Substitutions in a minibinder against a Spirochaetota retroviral-like aspartic protease

A leucine on a target loop gives this site its character: a greasy side chain for the binder to wrap around. Nearby lie short strands, a loop bearing a methionine, and another bearing an arginine. The target is a retroviral-like aspartic protease from a Spirochaetota bacterium, and the 63-residue binder faces it with its third and fourth helices.

Target sequence: MKQKYHLPCINRYGEVIMALLEKEVTIKGLKGSKIVRALFDSGASYSCIRRSVAEQISMLEQLEEPMEFATADEGTYVRADHVVHLSFFFPDTKRRFTDEFMVLETLSEDLIIGAVTMQKWKIRLDFDTEEVLYDKKMHKLRL

Starting binder: SVERLKREMLKYVPGDPKLREEFLKALNGSDEELRKAAYEVVKDQPPKVQNRAFLLYEAAVTQ

A model of the two together, with the target as the first chain:
């Protein structure tokens, strides 16, 4: 069975069809930083960033194999040829969150945080309160 | 971590004592000073090298 990657809340035009929760974050790459509104979408497998935003803060790394993502429109796909590595920060903590972001040419949102990133960092969405939940404390070792 | 970042970044500053000195100084500076110094070391390198530098930088500052 071939591997499938999903962007269930994104159509073939890069438009968010079922926006879940938005939050302001600061994203940082080696080149610089930018404050953006991030869409947290547990239905998206991987995190994504619009190319015009990514280029401001990082150099885009070409993937050896382009990745195709199924969209909310059945039978349609979007393609990512590049990836960036970025940190992101919520406004109320200095905790550094980091992941790979697939670069998309046409994306109406600046940044989408997907399920893999949320699972990695134990970020949860509470739709009753409309909050993005995360541990604000930096990890500390206890001996 | 910081030592790993130092070791890898110094491979990119051969024959540039000023750049080497500034990077070594930044290892004891703020996170932002270190990011800027790492970028100056690798800014003319291919994207793969720059992304590796970023990952090493992140490991250094998250400890």

All structures and binding outcomes here are computed predictions, and none has been checked by experiment. Each trial alters the current lead, initially the starting binder, and is compared with it.

Trial 1 makes Arg35Gln + Tyr39Glu in helix 3, and predicted binding is sharply reduced. In the lead, both residues rest against target Leu30, with Arg35 hydrogen bonding to its backbone and Tyr39 also covering target Lys31. The variant has no reliable placement. Shorter polar side chains probably cover this loop poorly, though the two effects cannot be separated.

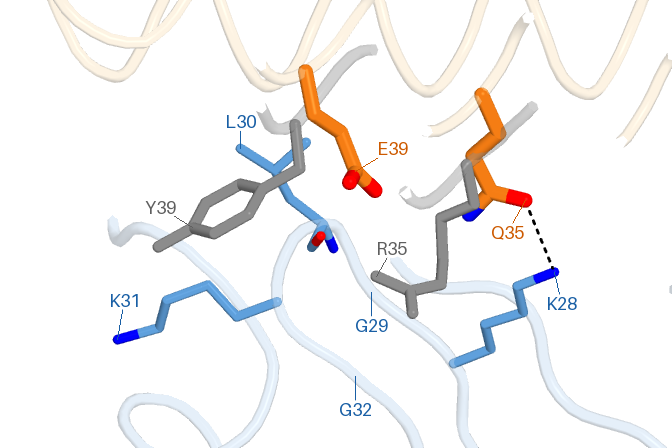
Arg35Gln + Tyr39Glu beside target Leu30 and Lys31, with old side chains gray, new ones orange and target residues blue. These views use one predicted model apiece and draw its polar contacts as dashes; the text counts only contacts that most of the models share.

Trial 2, Gln50Glu in helix 4, leaves the binder far less likely to bind, by the model. Gln50 lies against target Met59, and with glutamate the complex cannot be placed confidently. The substitution keeps the shape and adds a negative charge, but the contacts do not explain the loss in this design.

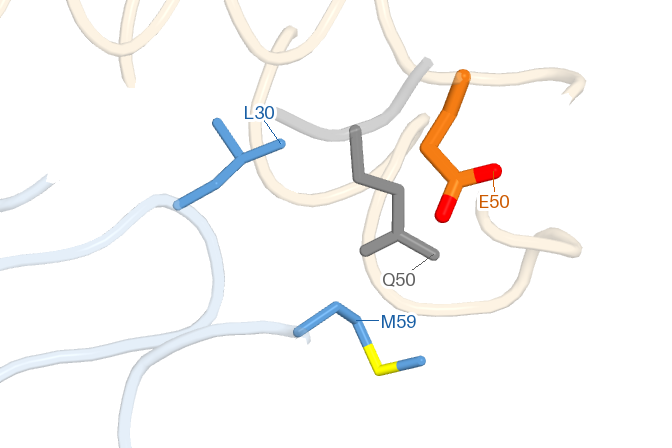
Gln50Glu, overlaid on the earlier design's pose, near target Leu30 and Met59.

In trial 3, Glu58Phe in helix 4 is predicted to weaken binding greatly. Glu58 hydrogen bonds to target Ser87 and Thr98 and forms a salt bridge with target Arg96. Phenylalanine can do neither job, which may be why no dependable pose emerges.

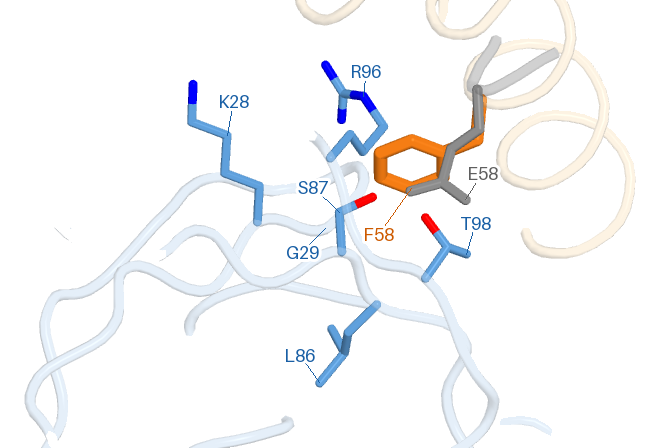
Glu58Phe near target Ser87, Arg96 and Thr98.

Trial 4 tests Phe54Ser, which is predicted to destabilize the complex severely. From the middle of helix 4, the Phe54 ring spans target Lys28, Gly29, Leu30, His85 and Leu86. Serine would leave most of that surface uncovered, and the variant's position is uncertain.

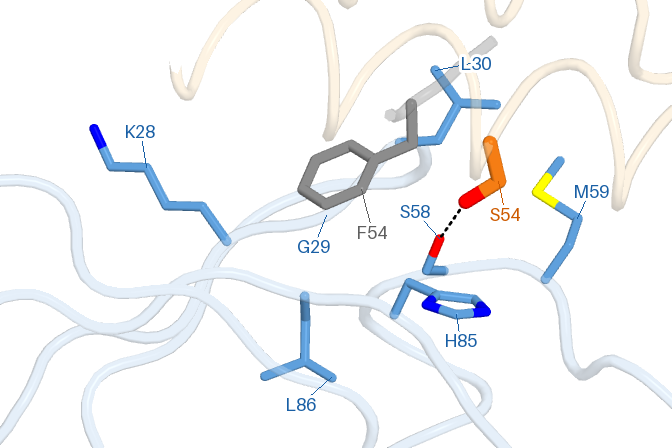
Phe54Ser among target Gly29, Leu30, His85 and Leu86.

Trial 5 is Glu58Arg, and predicted binding falls steeply. The binder loses the carboxylate that meets target Ser87, Thr98 and Arg96, and gains a positive charge that would be expected to repel Arg96. No convincing complex forms in the model.

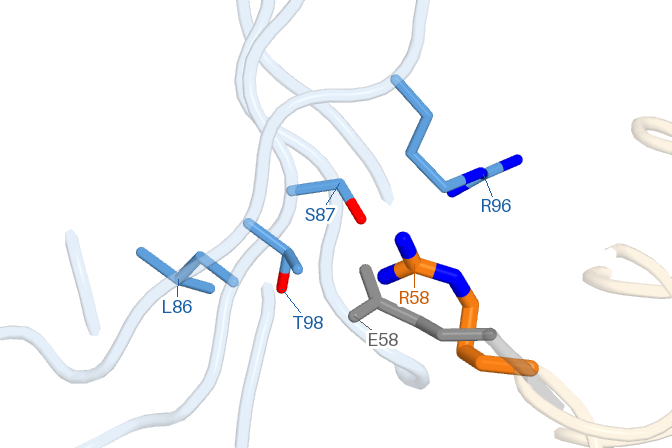
Glu58Arg, superimposed on the earlier pose, with target Ser87, Arg96 and Thr98.

With Pro47Ile in trial 6, the binder is much less likely to bind, by the model. Pro47 sits near the start of helix 4, touching target Met59. Isoleucine is also nonpolar, yet gives no trustworthy pose, so proline's compact shape or rigid backbone may be what counts.

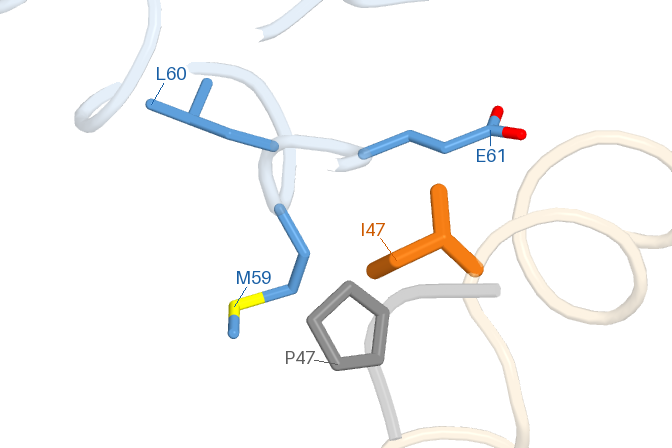
Pro47Ile beside target Met59, Leu60 and Glu61.

Trial 7 introduces Phe54Leu and is predicted to weaken binding substantially. Leucine preserves the hydrophobicity of the ring lying between target Leu30 and His85, but is smaller and not flat. The variant lacks a settled pose, suggesting that greasiness alone is insufficient.

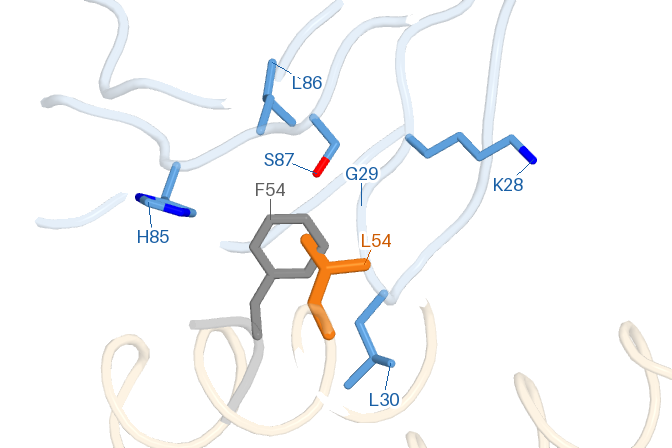
Phe54Leu near target Lys28, Leu30, His85 and Leu86.

Trial 8 pairs Tyr57Trp + Thr62Ser toward the end of helix 4, and predicted binding is reduced. Tyr57 only grazes target Arg96, while Thr62 leans on it. The variant is not docked reliably; either the bulkier ring or the loss of threonine's methyl group could be responsible.

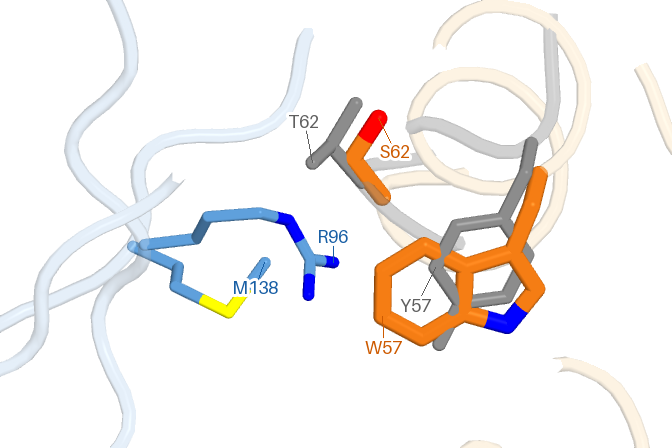
Tyr57Trp + Thr62Ser with target Arg96 and Met138.

In trial 9, Pro47Gly + Gln50Ile is predicted to destabilize the complex markedly. Both original residues contact target Met59, and the variant has no clear binding position. Glycine removes a side chain and loosens the backbone, while isoleucine replaces a flexible polar group with a branched nonpolar one. Their separate contributions are unknown.

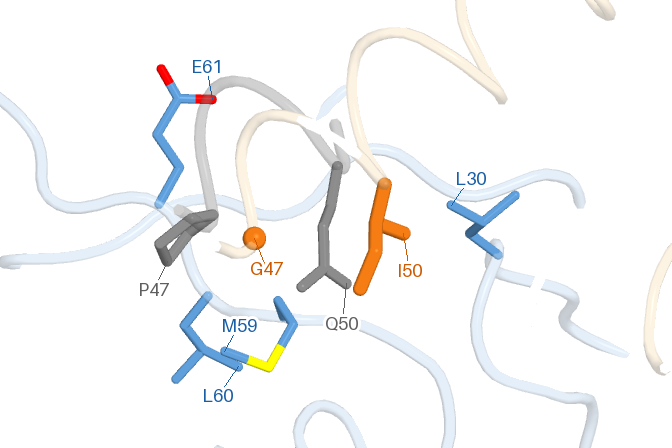
Pro47Gly + Gln50Ile, laid over the earlier pose, beside target Leu30 and Met59.

Trial 10 makes Asp31Glu in helix 3, and predicted binding is improved. The binder's Asp31 hardly reaches target Arg96, whereas Glu31 forms a salt bridge with it. The extra methylene apparently carries the same charge into range. This variant becomes the current lead.

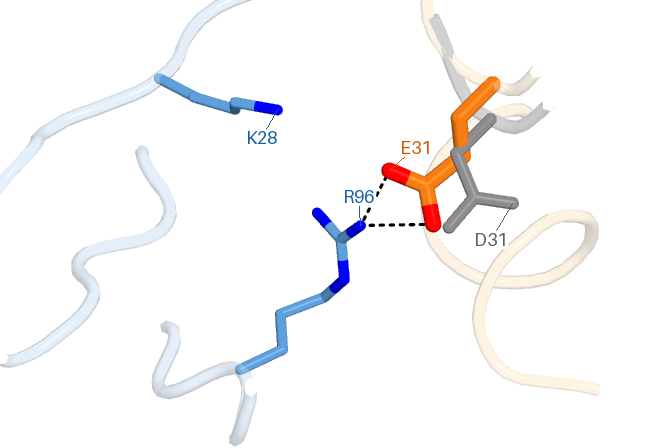
Asp31Glu near target Lys28 and Arg96.

Trial 11, Ala38Met + Glu58Lys, brings a large reduction in predicted binding. Ala38 in helix 3 just brushes target Leu30, and Glu58 engages target Ser87 and Arg96. No reliable pose results. The charge reversal echoes Glu58Arg and could suffice, so little can be concluded about the methionine.

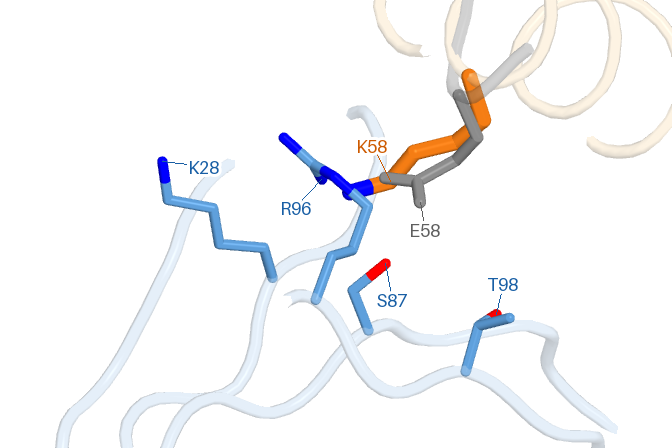
Glu58Lys, overlaid on the earlier pose, with target Ser87, Arg96 and Thr98.

Trial 12 applies Phe54Leu to the lead carrying Glu31, and is predicted to weaken binding greatly. This time there is a pose to inspect: leucine touches target Gly29, Leu30 and His85 but misses Lys28 and Leu86. Binder Glu58 loses its packing and salt bridge with target Arg96. New hydrogen bonds, from Glu58 to target His85 and binder Thr62 to Arg96, evidently do not compensate for the lost coverage.

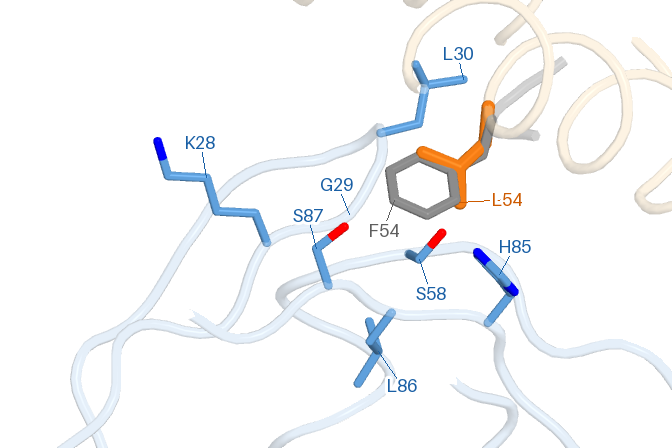
Phe54Leu among target Lys28, Gly29, Leu30, His85 and Leu86.

Trial 13 combines Arg35Tyr + Phe54Lys, making the design far less likely to bind, by the model. In the lead, Arg35 hydrogen bonds to the backbone of target Leu30 and Lys31, and Phe54 covers the neighboring strands. The variant's placement is unreliable. Tyrosine lacks arginine's multiple donors and lysine puts charge on a largely nonpolar patch, so either could do the damage.

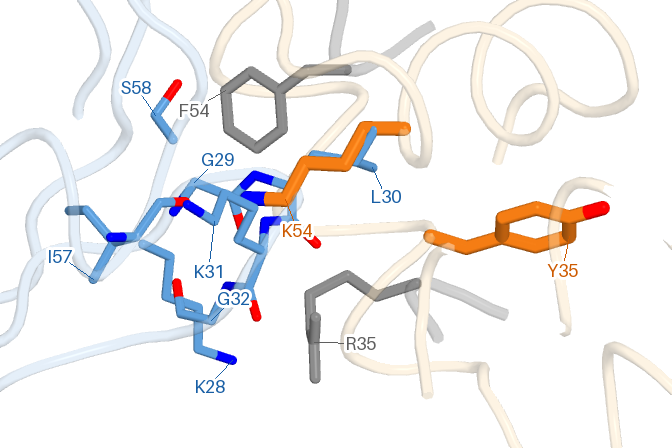
Arg35Tyr + Phe54Lys, superimposed on the earlier pose, near target Gly29, Leu30 and Lys31.

For Leu55Tyr in trial 14, predicted binding is essentially unchanged. This helix 4 position lies against target His85, and tyrosine keeps that contact while adding a hydrogen bond. Elsewhere, binder Pro47, Tyr57 and Glu58 pick up target Glu61, Leu30 and Thr98, respectively. The position seems to have room for a ring, but the added contacts bring no clear gain and the lead keeps Leu55.

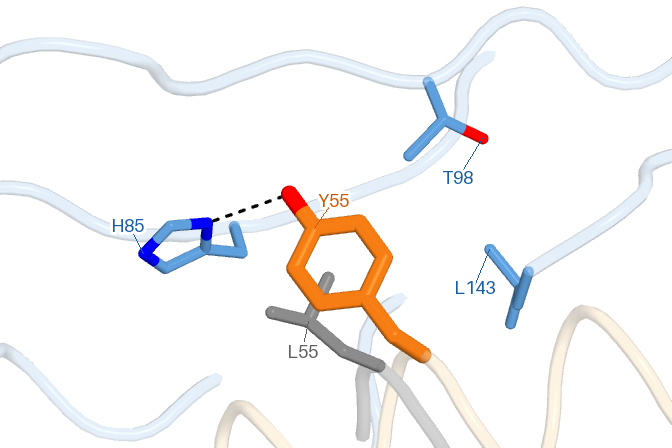
Leu55Tyr with target His85, Thr98 and Leu143.

Trial 15 tests Asn51Phe in helix 4, which is predicted to destabilize the complex severely. Asn51 hydrogen bonds to target Glu61 and the backbone of target Met59. A bulky ring without donors or acceptors probably fits badly among these polar groups, and no confident arrangement is found.

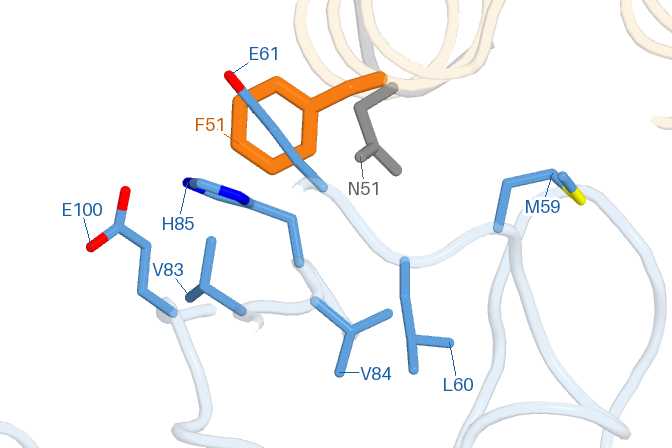
Asn51Phe near target Met59, Glu61, Val84 and His85.

In trial 16, Pro14Lys + Asn51Gln is predicted to strengthen binding. Position 14, in a binder loop, has no steady target contact before or after. Gln51 gives up the hydrogen bond to target Glu61, keeps the one to the Met59 backbone, adds bonds to target Ser58 and the His85 backbone, and nestles against Val84. Binder Glu58 gains a hydrogen bond to His85 but loses its salt bridge with target Arg96. Glutamine's longer reach is a plausible cause, though it is not tested alone. Both substitutions enter the current lead.

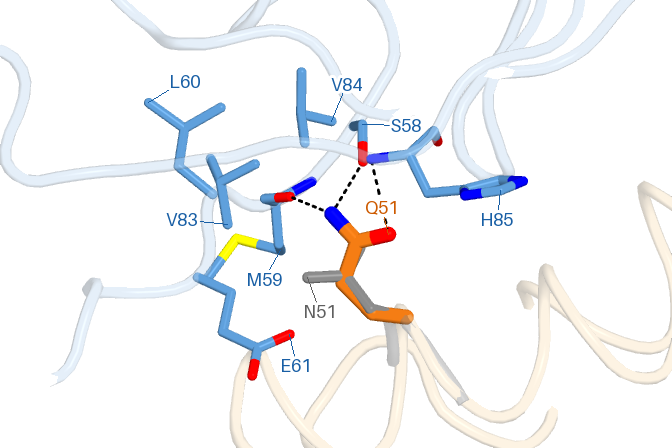
Asn51Gln among target Ser58, Met59, Val84 and His85.

Trial 17 makes Tyr57Arg + Glu58Gln, and predicted binding drops a long way. In the lead, Tyr57 skims target Lys28 and Arg96, while Glu58 hydrogen bonds to target His85 and Ser87. The variant has no dependable pose. Adding a positive charge and removing a negative one beside these basic residues is likely unfavorable, but neither substitution is isolated.

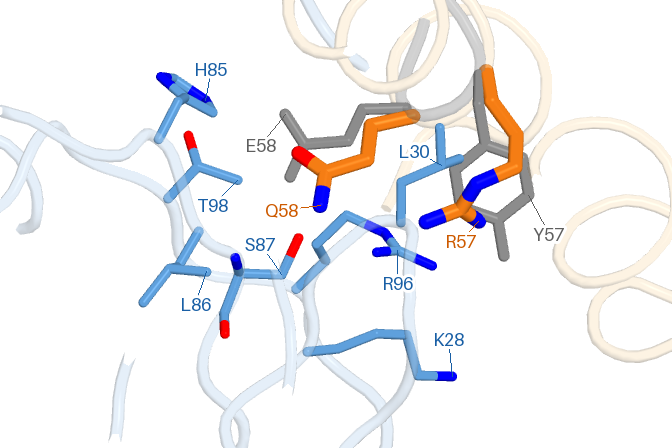
Tyr57Arg + Glu58Gln, laid over the earlier pose, with target Lys28, His85, Ser87 and Arg96.

Trial 18 applies Gln50Glu to the lead carrying Lys14, Glu31 and Gln51, and is predicted to stabilize the complex greatly. Glu50 keeps the contact with target Met59, adds a hydrogen bond to its backbone, and reaches target Leu30. Binder Ala38 and Tyr57 also close onto Leu30, and Glu58 trades its bond to target His85 for the Arg96 salt bridge. The same substitution sharply reduces predicted binding in trial 2, so its effect depends on the rest of the binder. Neighboring Gln51 may position it, although Lys14 and Glu31 also differ. This variant becomes the current lead.

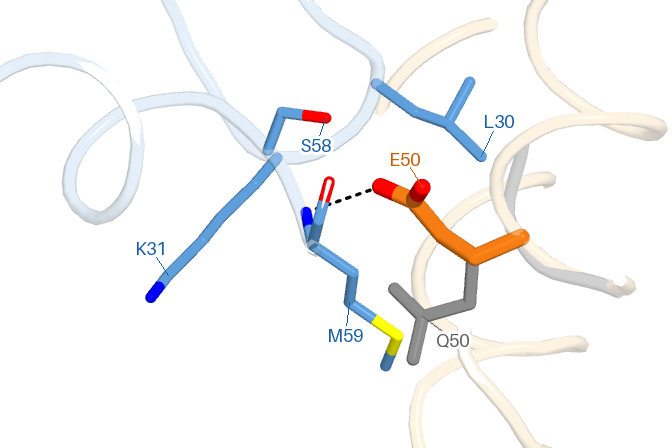
Gln50Glu near target Leu30, Lys31, Ser58 and Met59.

With Arg35His in trial 19, the design is much less likely to bind, by the model. Histidine still touches target Lys28 and Leu30 and bonds to the Leu30 backbone, but its other backbone partner shifts from target Lys31 to Gly29. Binder Ala38 and Tyr57 come off Leu30, and Glu58 loses the salt bridge with target Arg96, while Tyr57 and Glu58 gain hydrogen bonds to target Lys28 and His85, respectively. The shorter side chain seems to reseat the binder less favorably.

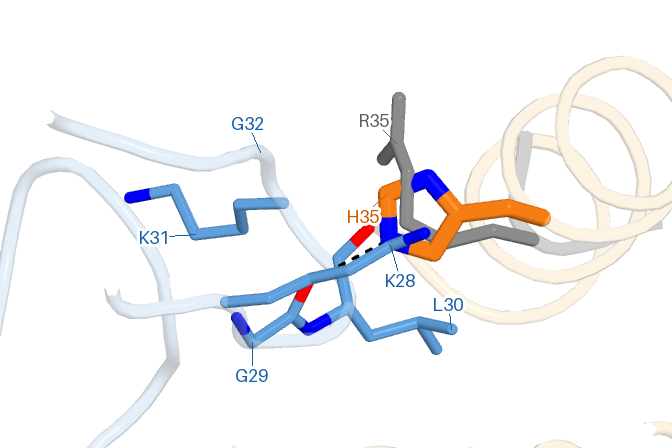
Arg35His beside target Lys28, Gly29, Leu30 and Lys31.

The best design overall is that of trial 18, carrying Pro14Lys + Asp31Glu + Gln50Glu + Asn51Gln. Its interface is modelled with confidence, and its predicted binding is greatly improved over the start.

Final binder: SVERLKREMLKYVKGDPKLREEFLKALNGSEEELRKAAYEVVKDQPPKVEQRAFLLYEAAVTQ

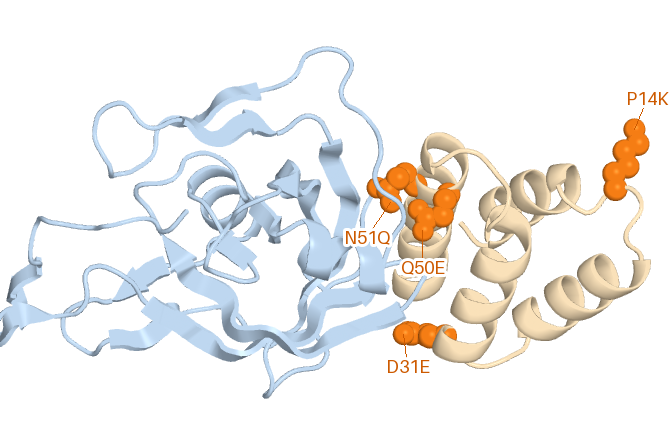
The whole final complex, with the target pale blue, the binder pale orange and side chains that differ from the start as orange spheres.

The predictions favor a binder that surrounds target Leu30, here with Arg35, Ala38, Tyr39, Glu50, Phe54 and Tyr57. Binder position 54 calls for a broad aromatic ring that extends to target Lys28 and Leu86, and position 35 for a long hydrogen bond donor that reaches the loop's backbone. Around target Met59, they favor proline at binder position 47, an amide at 51, with glutamine in the best design, and glutamate at 50, which helps only with the other retained substitutions present. Target Arg96 is best met by glutamates at binder positions 31 and 58, the latter also bonding to target Ser87 and Thr98. Position 55 accepts leucine or tyrosine against target His85.

By the same predictions, the things to avoid are a smaller side chain at binder position 54, a ring at 35 or 51, replacement of Pro47, and a positive or nonpolar residue at 58.